The target is a DUF7674 family protein from Terrisporobacter mayombei.

Target sequence: MNIDEFLNYVQNIMPNIESKYIEHDILNNELLAHVFFEDDVCCEIRDIAIQQDELKLKQIFDLIELALSEGDAYLQEVIIITILAGIGDDKKVLSNSRQYMGKNTIIKSNEVEKYWGRI

Starting minibinder: MIEEKLLSRLLERIRRLGYKLIKLLKESDDVDSEEVIEAWEELEEVMDEASEYFGDSREFRRLEREIEEKIEERL

All the structures and outcomes here are computed predictions, and none comes from an experiment.

We take the starting design as our template, meaning the best so far, and change the binder's Glu3 to Ile and Glu12 to Leu. Glu3 rests on target Tyr115, while Glu12 lies against Leu32 and His34 and hydrogen-bonds to Tyr74 and the backbone of Ala33 and His34. What these substitutions do, basically, is sharply reduce predicted binding. No reliable pose emerges. Leucine's side chain cannot make those hydrogen bonds, which is a plausible cause.

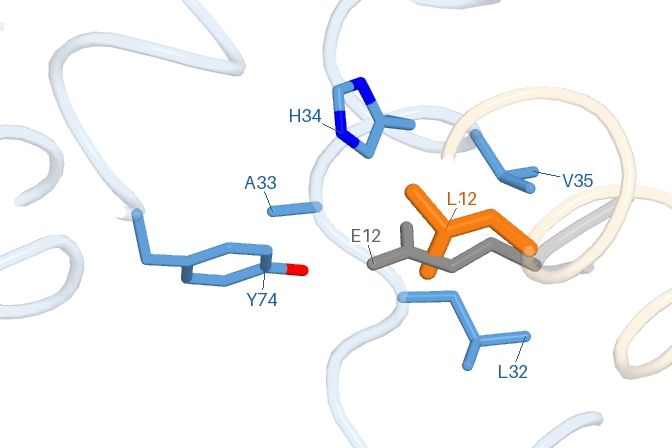
Glu12 to Leu, overlaid on the template's pose near target Ala33, His34 and Tyr74, with the old side chain gray, the new one orange and the target blue. These views use one predicted model apiece and draw its polar contacts as dashes; the description keeps to bonds found in a majority of the models.

Next, Leu6 goes to Phe and Tyr19 to Phe. Leu6 grazes target Ile81, Tyr115 and Trp116, and Tyr19 contacts Asn28 and Glu30, hydrogen-bonding to the latter. This variant is one to drop, with far worse predicted binding. Its placement is uncertain, but the missing hydroxyl at 19 or the extra bulk at 6 could be responsible.

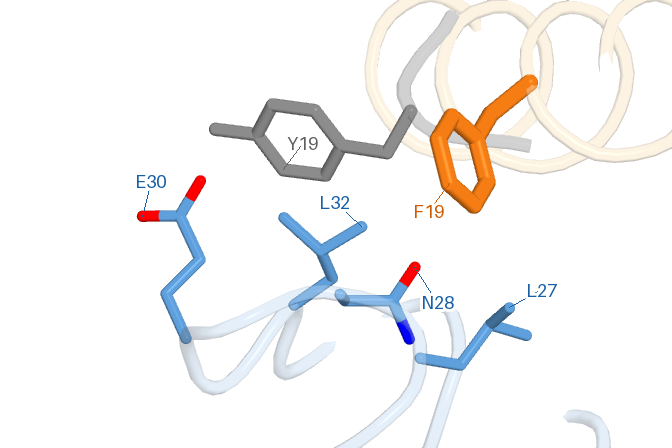
Tyr19 to Phe, beside target Asn28 and Glu30.

Now we change Arg9 to Thr and Arg15 to Thr. Arg9 touches target His34 and Ile81 and hydrogen-bonds to the Ile81 backbone, while Arg15 leans on Leu32. Consider the prediction, and this pair tends to worsen binding greatly. There is no dependable complex to inspect. Threonine is short and a poor helix former, so two of them may unsettle the binding helix.

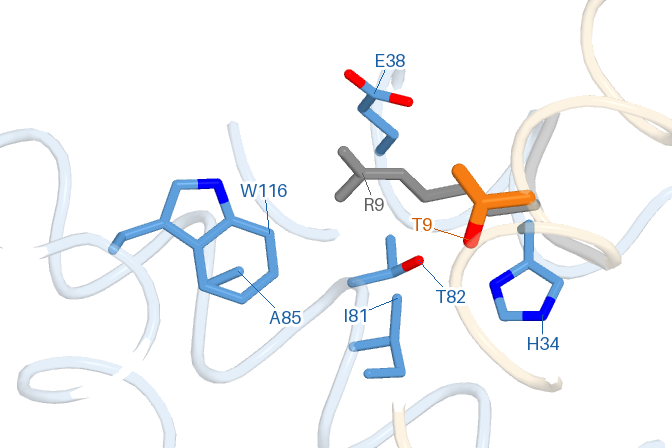
Arg9 to Thr, overlaid on the template's pose near target His34 and Ile81.

Then come Leu6 to Val, at the edge of target Ile81, Tyr115 and Trp116, and Arg15 to Gly, over Leu32. Grafting them onto the template greatly loosens its predicted grip. The binder finds no clear position. I suspect the glycine, which offers Leu32 no side chain and tends to destabilize helices.

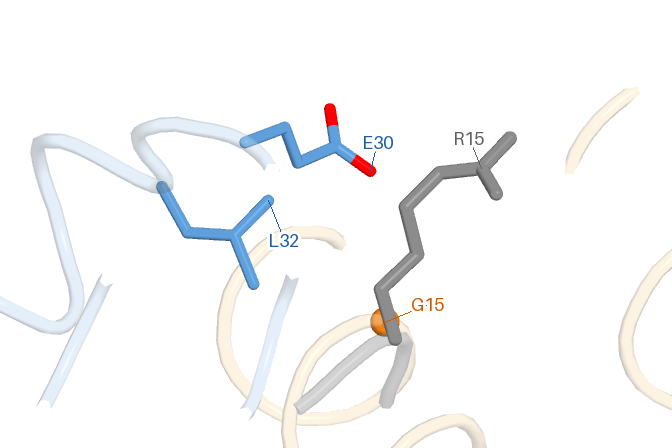
Arg15 to Gly, overlaid on the template's pose near target Glu30 and Leu32.

The next trial combines Glu12 to Lys, Arg15 to Leu, Arg16 to Leu and Lys20 to Glu. Glu12 holds its hydrogen bonds around target His34, Arg15 touches Leu32, Arg16 touches Leu27 and Val35, and Lys20 skims Leu27. For the modelled complex, this is a strongly affinity-reducing change, and no trustworthy pose comes out. One possible reason is that lysine cannot accept hydrogen bonds as glutamate does.

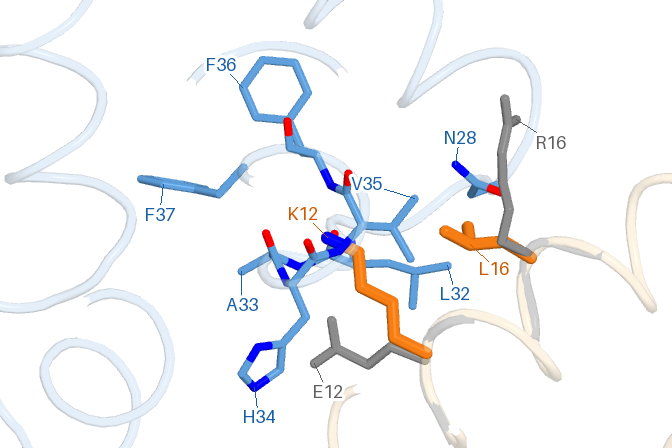
Glu12 to Lys and Arg16 to Leu, overlaid on the template's pose near target Leu32, His34 and Val35.

Here we have Ile2 to Leu, Arg13 to Lys, Arg15 to Tyr and Arg16 to Lys. Ile2 sits against target Ile81, Tyr115 and Trp116. Arg13 touches Val35 and forms salt bridges with Glu38 and Asp39, Arg15 meets Leu32, and Arg16 meets Leu27 and Val35. For this set, predicted binding is much lower, and the pose is unresolved. Lysine keeps arginine's charge but lacks its broad hydrogen-bonding head, so charge alone may not suffice.

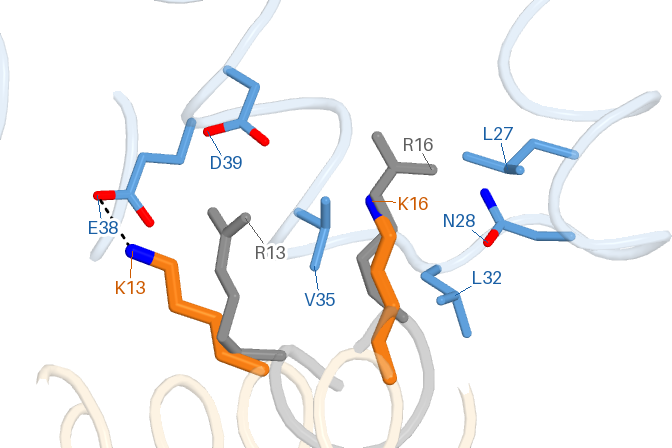
Arg16 to Lys and Arg13 to Lys, with target Leu27, Val35, Glu38 and Asp39.

We turn to Glu3 to Asp, beside target Tyr115, and Arg13 to Phe, where the arginine pairs with Glu38 and Asp39. What this does, basically, is cut predicted binding severely. We get no credible pose, though an uncharged ring seems a poor partner for those acids.

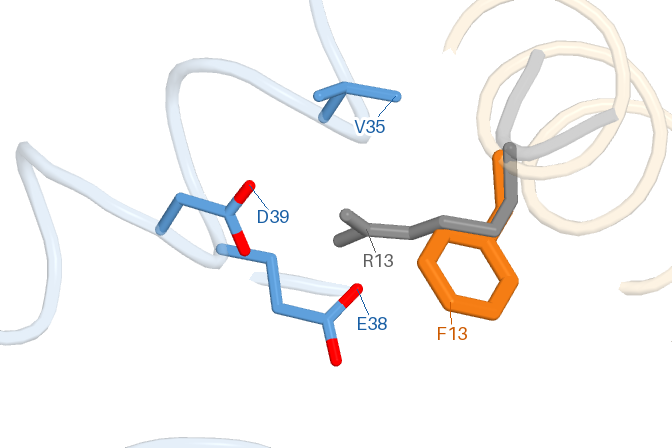
Arg13 to Phe, overlaid on the template's pose near target Val35, Glu38 and Asp39.

Now Ile2 goes to Asp and Arg9 to Phe. Ile2 contacts target Ile81, Tyr115 and Trp116, and Arg9 reaches His34 and Ile81. This variant is a drop, expected to bind far worse. It cannot be placed with confidence. Aspartate would bring charge to a hydrophobic patch, and the phenyl ring might crowd His34.

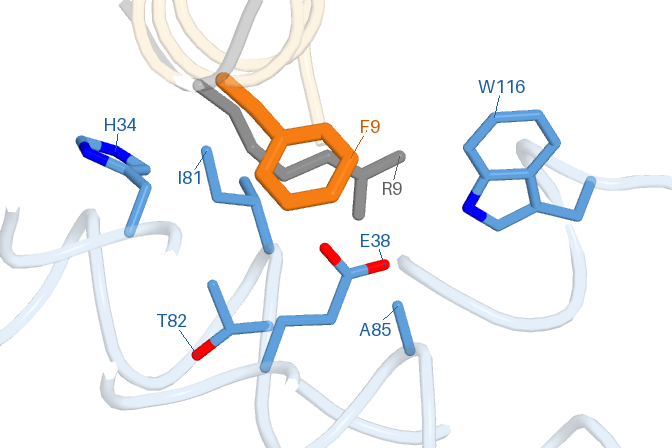
Arg9 to Phe, with target His34, Ile81 and Trp116.

Next are Arg16 to Ile and Tyr19 to Asp. Arg16 lies on target Leu27 and Val35, and Tyr19 on Asn28 and Glu30. Consider the computed result, where the pair tends to worsen binding by a wide margin. The docking is unclear, but aspartate could be repelled by Glu30, and isoleucine offers nothing polar to the surface near Asn28.

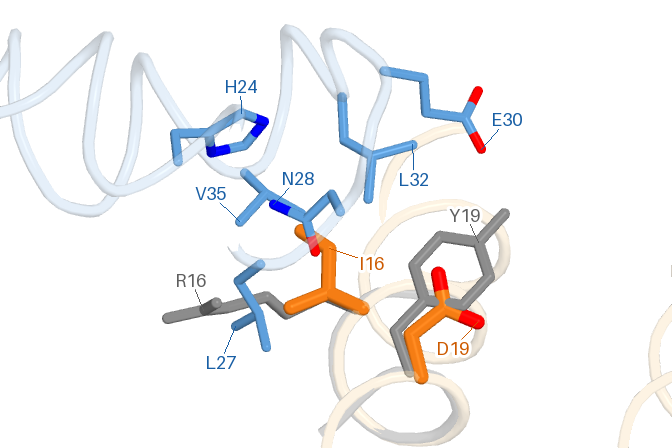
Arg16 to Ile and Tyr19 to Asp, overlaid on the template's pose near target Leu27, Asn28, Glu30 and Val35.

This trial takes Lys5 to Phe, Leu6 to Asp, Arg9 to Ala and Arg15 to Tyr. Lys5 contacts target Glu77 and Ile81, Leu6 brushes Ile81, Tyr115 and Trp116, Arg9 touches His34 and Ile81, and Arg15 touches Leu32. Grafting these onto the template loosens its modelled grip dramatically. Without a firm pose I can only guess, but an aspartate facing that hydrophobic patch looks costly.

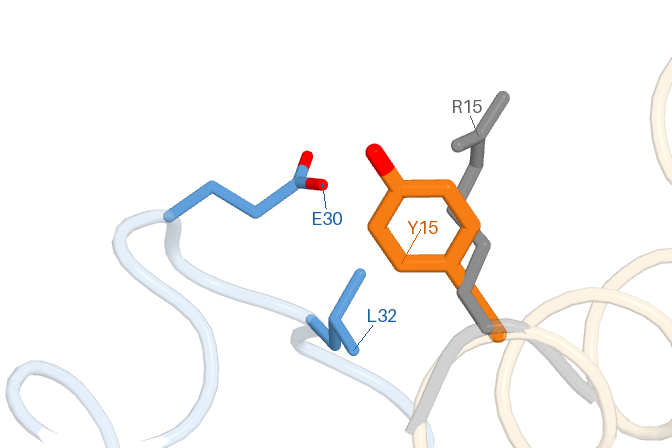
Arg15 to Tyr, overlaid on the template's pose near target Glu30 and Leu32.

Now take Glu3 to Leu and Tyr19 to Asn. Glu3 rests on target Tyr115, and Tyr19 touches Asn28 and hydrogen-bonds to Glu30. For the modelled complex, this is an affinity-enhancing change, and the variant becomes our template.

Asn19 trades Glu30 for a hydrogen bond to Asn28 and contact with Leu27. Leu3 only grazes Tyr115, and the binder's Ile2 loses Trp116. A neutral amide may suit position 19 better than the phenylalanine or aspartate we tried, though we cannot separate its effect from that of Leu3.

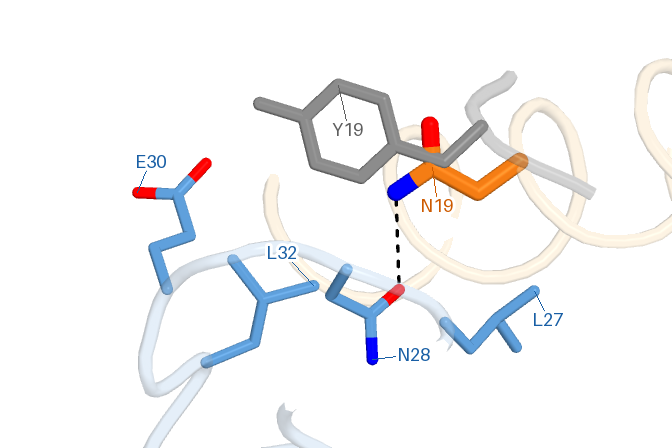
Tyr19 to Asn, with target Leu27, Asn28 and Glu30.

On this template we try Leu6 to Tyr and Arg13 to Phe. Leu6 now sits against target Tyr115 and Trp116, and Arg13 still pairs with Glu38 and Asp39. For these substitutions, predicted binding is far lower, with no convincing pose. Losing the salt bridges is a likely cost, and tyrosine may be too large at 6.

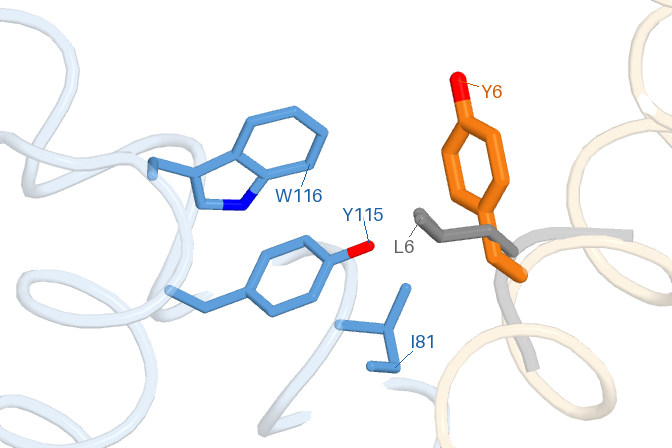
Leu6 to Tyr, overlaid on the template's pose near target Ile81, Tyr115 and Trp116.

Next, Ile2 goes to Phe and Glu12 to Gln. Ile2 touches target Ile81 and Tyr115, and Glu12 hydrogen-bonds to Tyr74 and the backbone of Ala33 and His34. What the pair does, basically, is boost predicted binding, so we carry both forward.

Phe2 keeps those contacts and adds Val112. Gln12 preserves the whole hydrogen-bond network, which suggests that it needs the right shape and polar groups more than a negative charge. The gain could come from the ring, the amide or both.

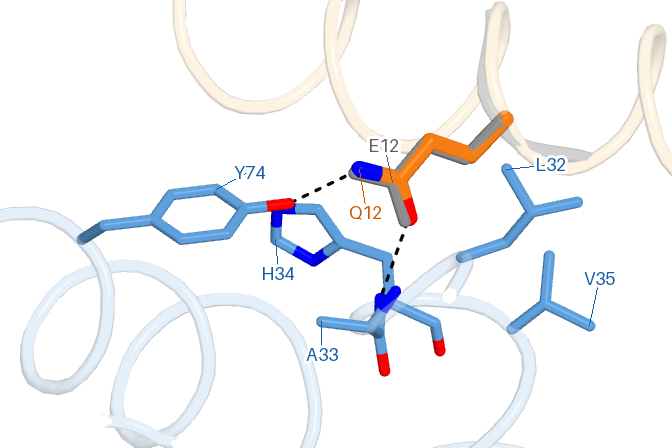
Glu12 to Gln, with target Leu32, Ala33, His34 and Tyr74.

We go on to Arg13 to Tyr and Arg16 to Leu. Both arginines touch target Val35, with Arg13 also bridging to Glu38 and Asp39 and Arg16 reaching Leu27. This variant is one to discard, with much poorer predicted binding.

Tyr13 keeps Val35 and hydrogen-bonds to Asp39, but its salt bridges are gone, and Leu16 retains only Val35. Elsewhere, the binder's Arg9 picks up a salt bridge to Glu38, while its Ser8 loses a hydrogen bond to Glu77. The new bonds apparently do not cover the losses.

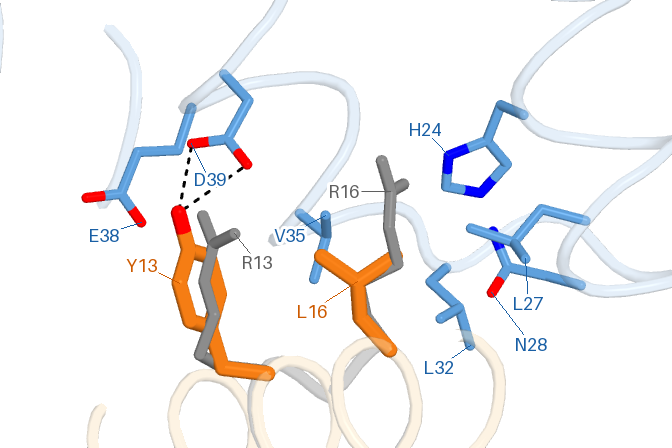
Arg13 to Tyr and Arg16 to Leu, with target Leu27, Val35, Glu38 and Asp39.

Now we combine Lys5 to Met, Leu6 to Val, Arg9 to Ala and Arg16 to His. Lys5 touches target Ile81 and forms a salt bridge with Glu77, and Leu6 contacts Tyr115 and Trp116. Arg9 meets His34 and Ile81, including its backbone, and Arg16 meets Leu27 and Val35. Consider the prediction for this set, which tends to improve binding and gives us a new template.

Met5 keeps both neighbors without the salt bridge, Val6 adds Ile81, and Ala9 retains only His34. His16 keeps Val35 and exchanges Leu27 for a hydrogen bond to Asn28, and the binder's Phe2 gains Glu111. Smaller side chains may let the helix settle more snugly. Notice that Val6 and Ala9 each appeared in an earlier losing variant, so their companions or the template evidently matter.

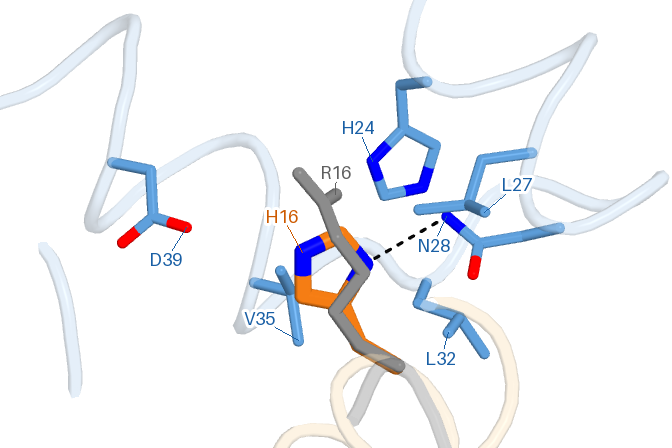
Arg16 to His, with target Leu27, Asn28 and Val35.

Then we have Ser8 to Asn and Arg15 to Leu. Ser8 hydrogen-bonds to target Glu77, and Arg15 rests on Leu32. Grafting these onto the template leaves its predicted grip about the same, so we do not adopt them. Both contacts survive, probably because asparagine also donates hydrogen bonds and leucine can stand in for arginine's hydrocarbon stem.

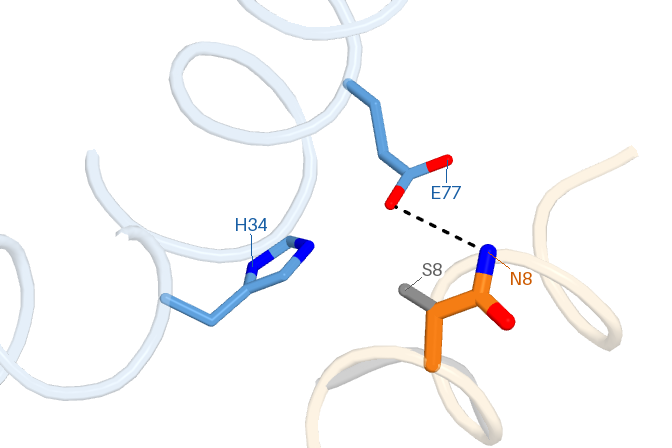
Ser8 to Asn, with target His34 and Glu77.

Further along the helix, Lys20 goes to Tyr and Lys23 to Gln. Lys20 skims target Leu27, and Lys23 rests against it. For the modelled complex, this is a roughly affinity-neutral change, and the template stays. Tyr20 now leans on Leu27 while Gln23 draws away, so the effects may cancel.

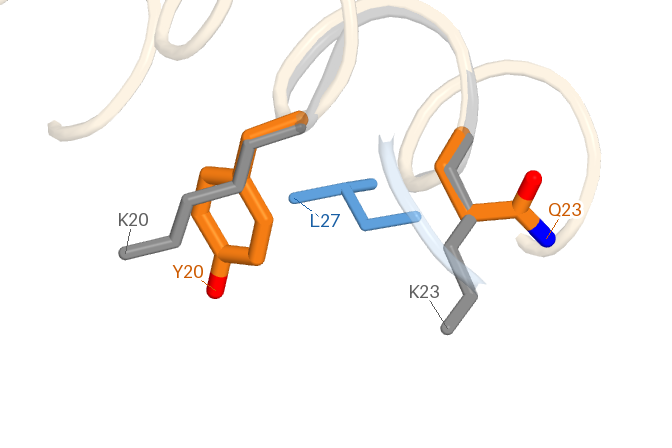
Lys23 to Gln and Lys20 to Tyr, beside target Leu27.

Now Val6 goes to Ile and Arg15 to Phe. Val6 contacts target Ile81, Tyr115 and Trp116, and Arg15 contacts Leu32. For this pair, predicted binding is much lower. Ile6 keeps the same partners, while Phe15 has little hold on Leu32. The ring may fit poorly or isoleucine may crowd its site, but the contacts do not explain so large a fall.

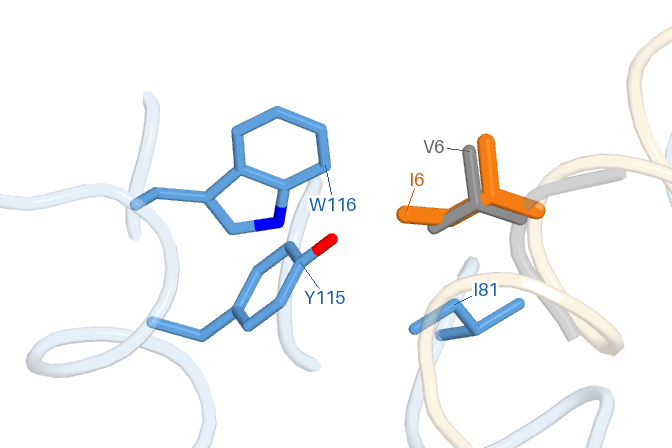
Val6 to Ile, with target Ile81, Tyr115 and Trp116.

The best design overall therefore carries Phe2, Leu3, Met5, Val6, Ala9, Gln12, His16 and Asn19. Its interface is modelled with confidence, and it is predicted to bind far better than the starting design.

Final minibinder: MFLEMVLSALLQRIRHLGNKLIKLLKESDDVDSEEVIEAWEELEEVMDEASEYFGDSREFRRLEREIEEKIEERL

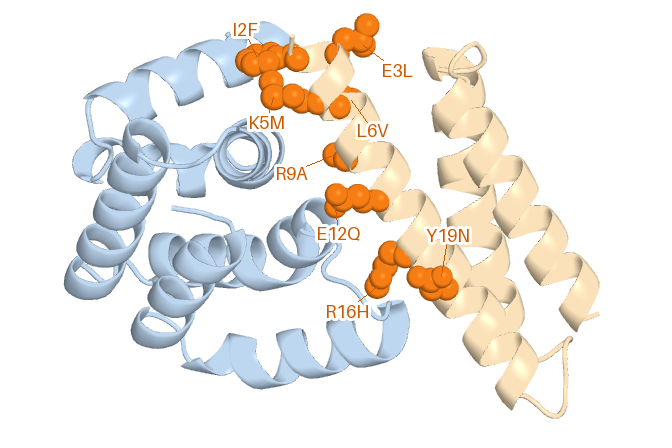
The whole final complex, with the target pale blue, the binder pale orange and the side chains that differ from the start as orange spheres.

So what does this target want? Remembering that no substitution was tried alone, the predictions favor a helix that starts with hydrophobic side chains. Phenylalanine at binder position 2 covers target Ile80, Ile81, Glu111, Val112 and Tyr115. Methionine at 5 and a compact valine at 6 share Ile81, and alanine is enough at 9, against His34.

From there, the predictions favor specific polar contacts. Position 8 takes a small hydrogen-bond donor for target Glu77, and 12 takes glutamine or glutamate for Tyr74 and the backbone of Ala33 and His34. Position 13 needs arginine, it seems, for Glu38 and Asp39, since every variant replacing it fared far worse. Histidine at 16 and asparagine at 19 both engage Asn28, arginine or leucine at 15 covers Leu32, and 20 and 23 appear tolerant.

The predictions argue against aspartate at 2, 6 or 19, aromatic rings at 6 or 15, glycine or threonine at 15, and purely hydrophobic side chains at 12, 13, 16 or 19.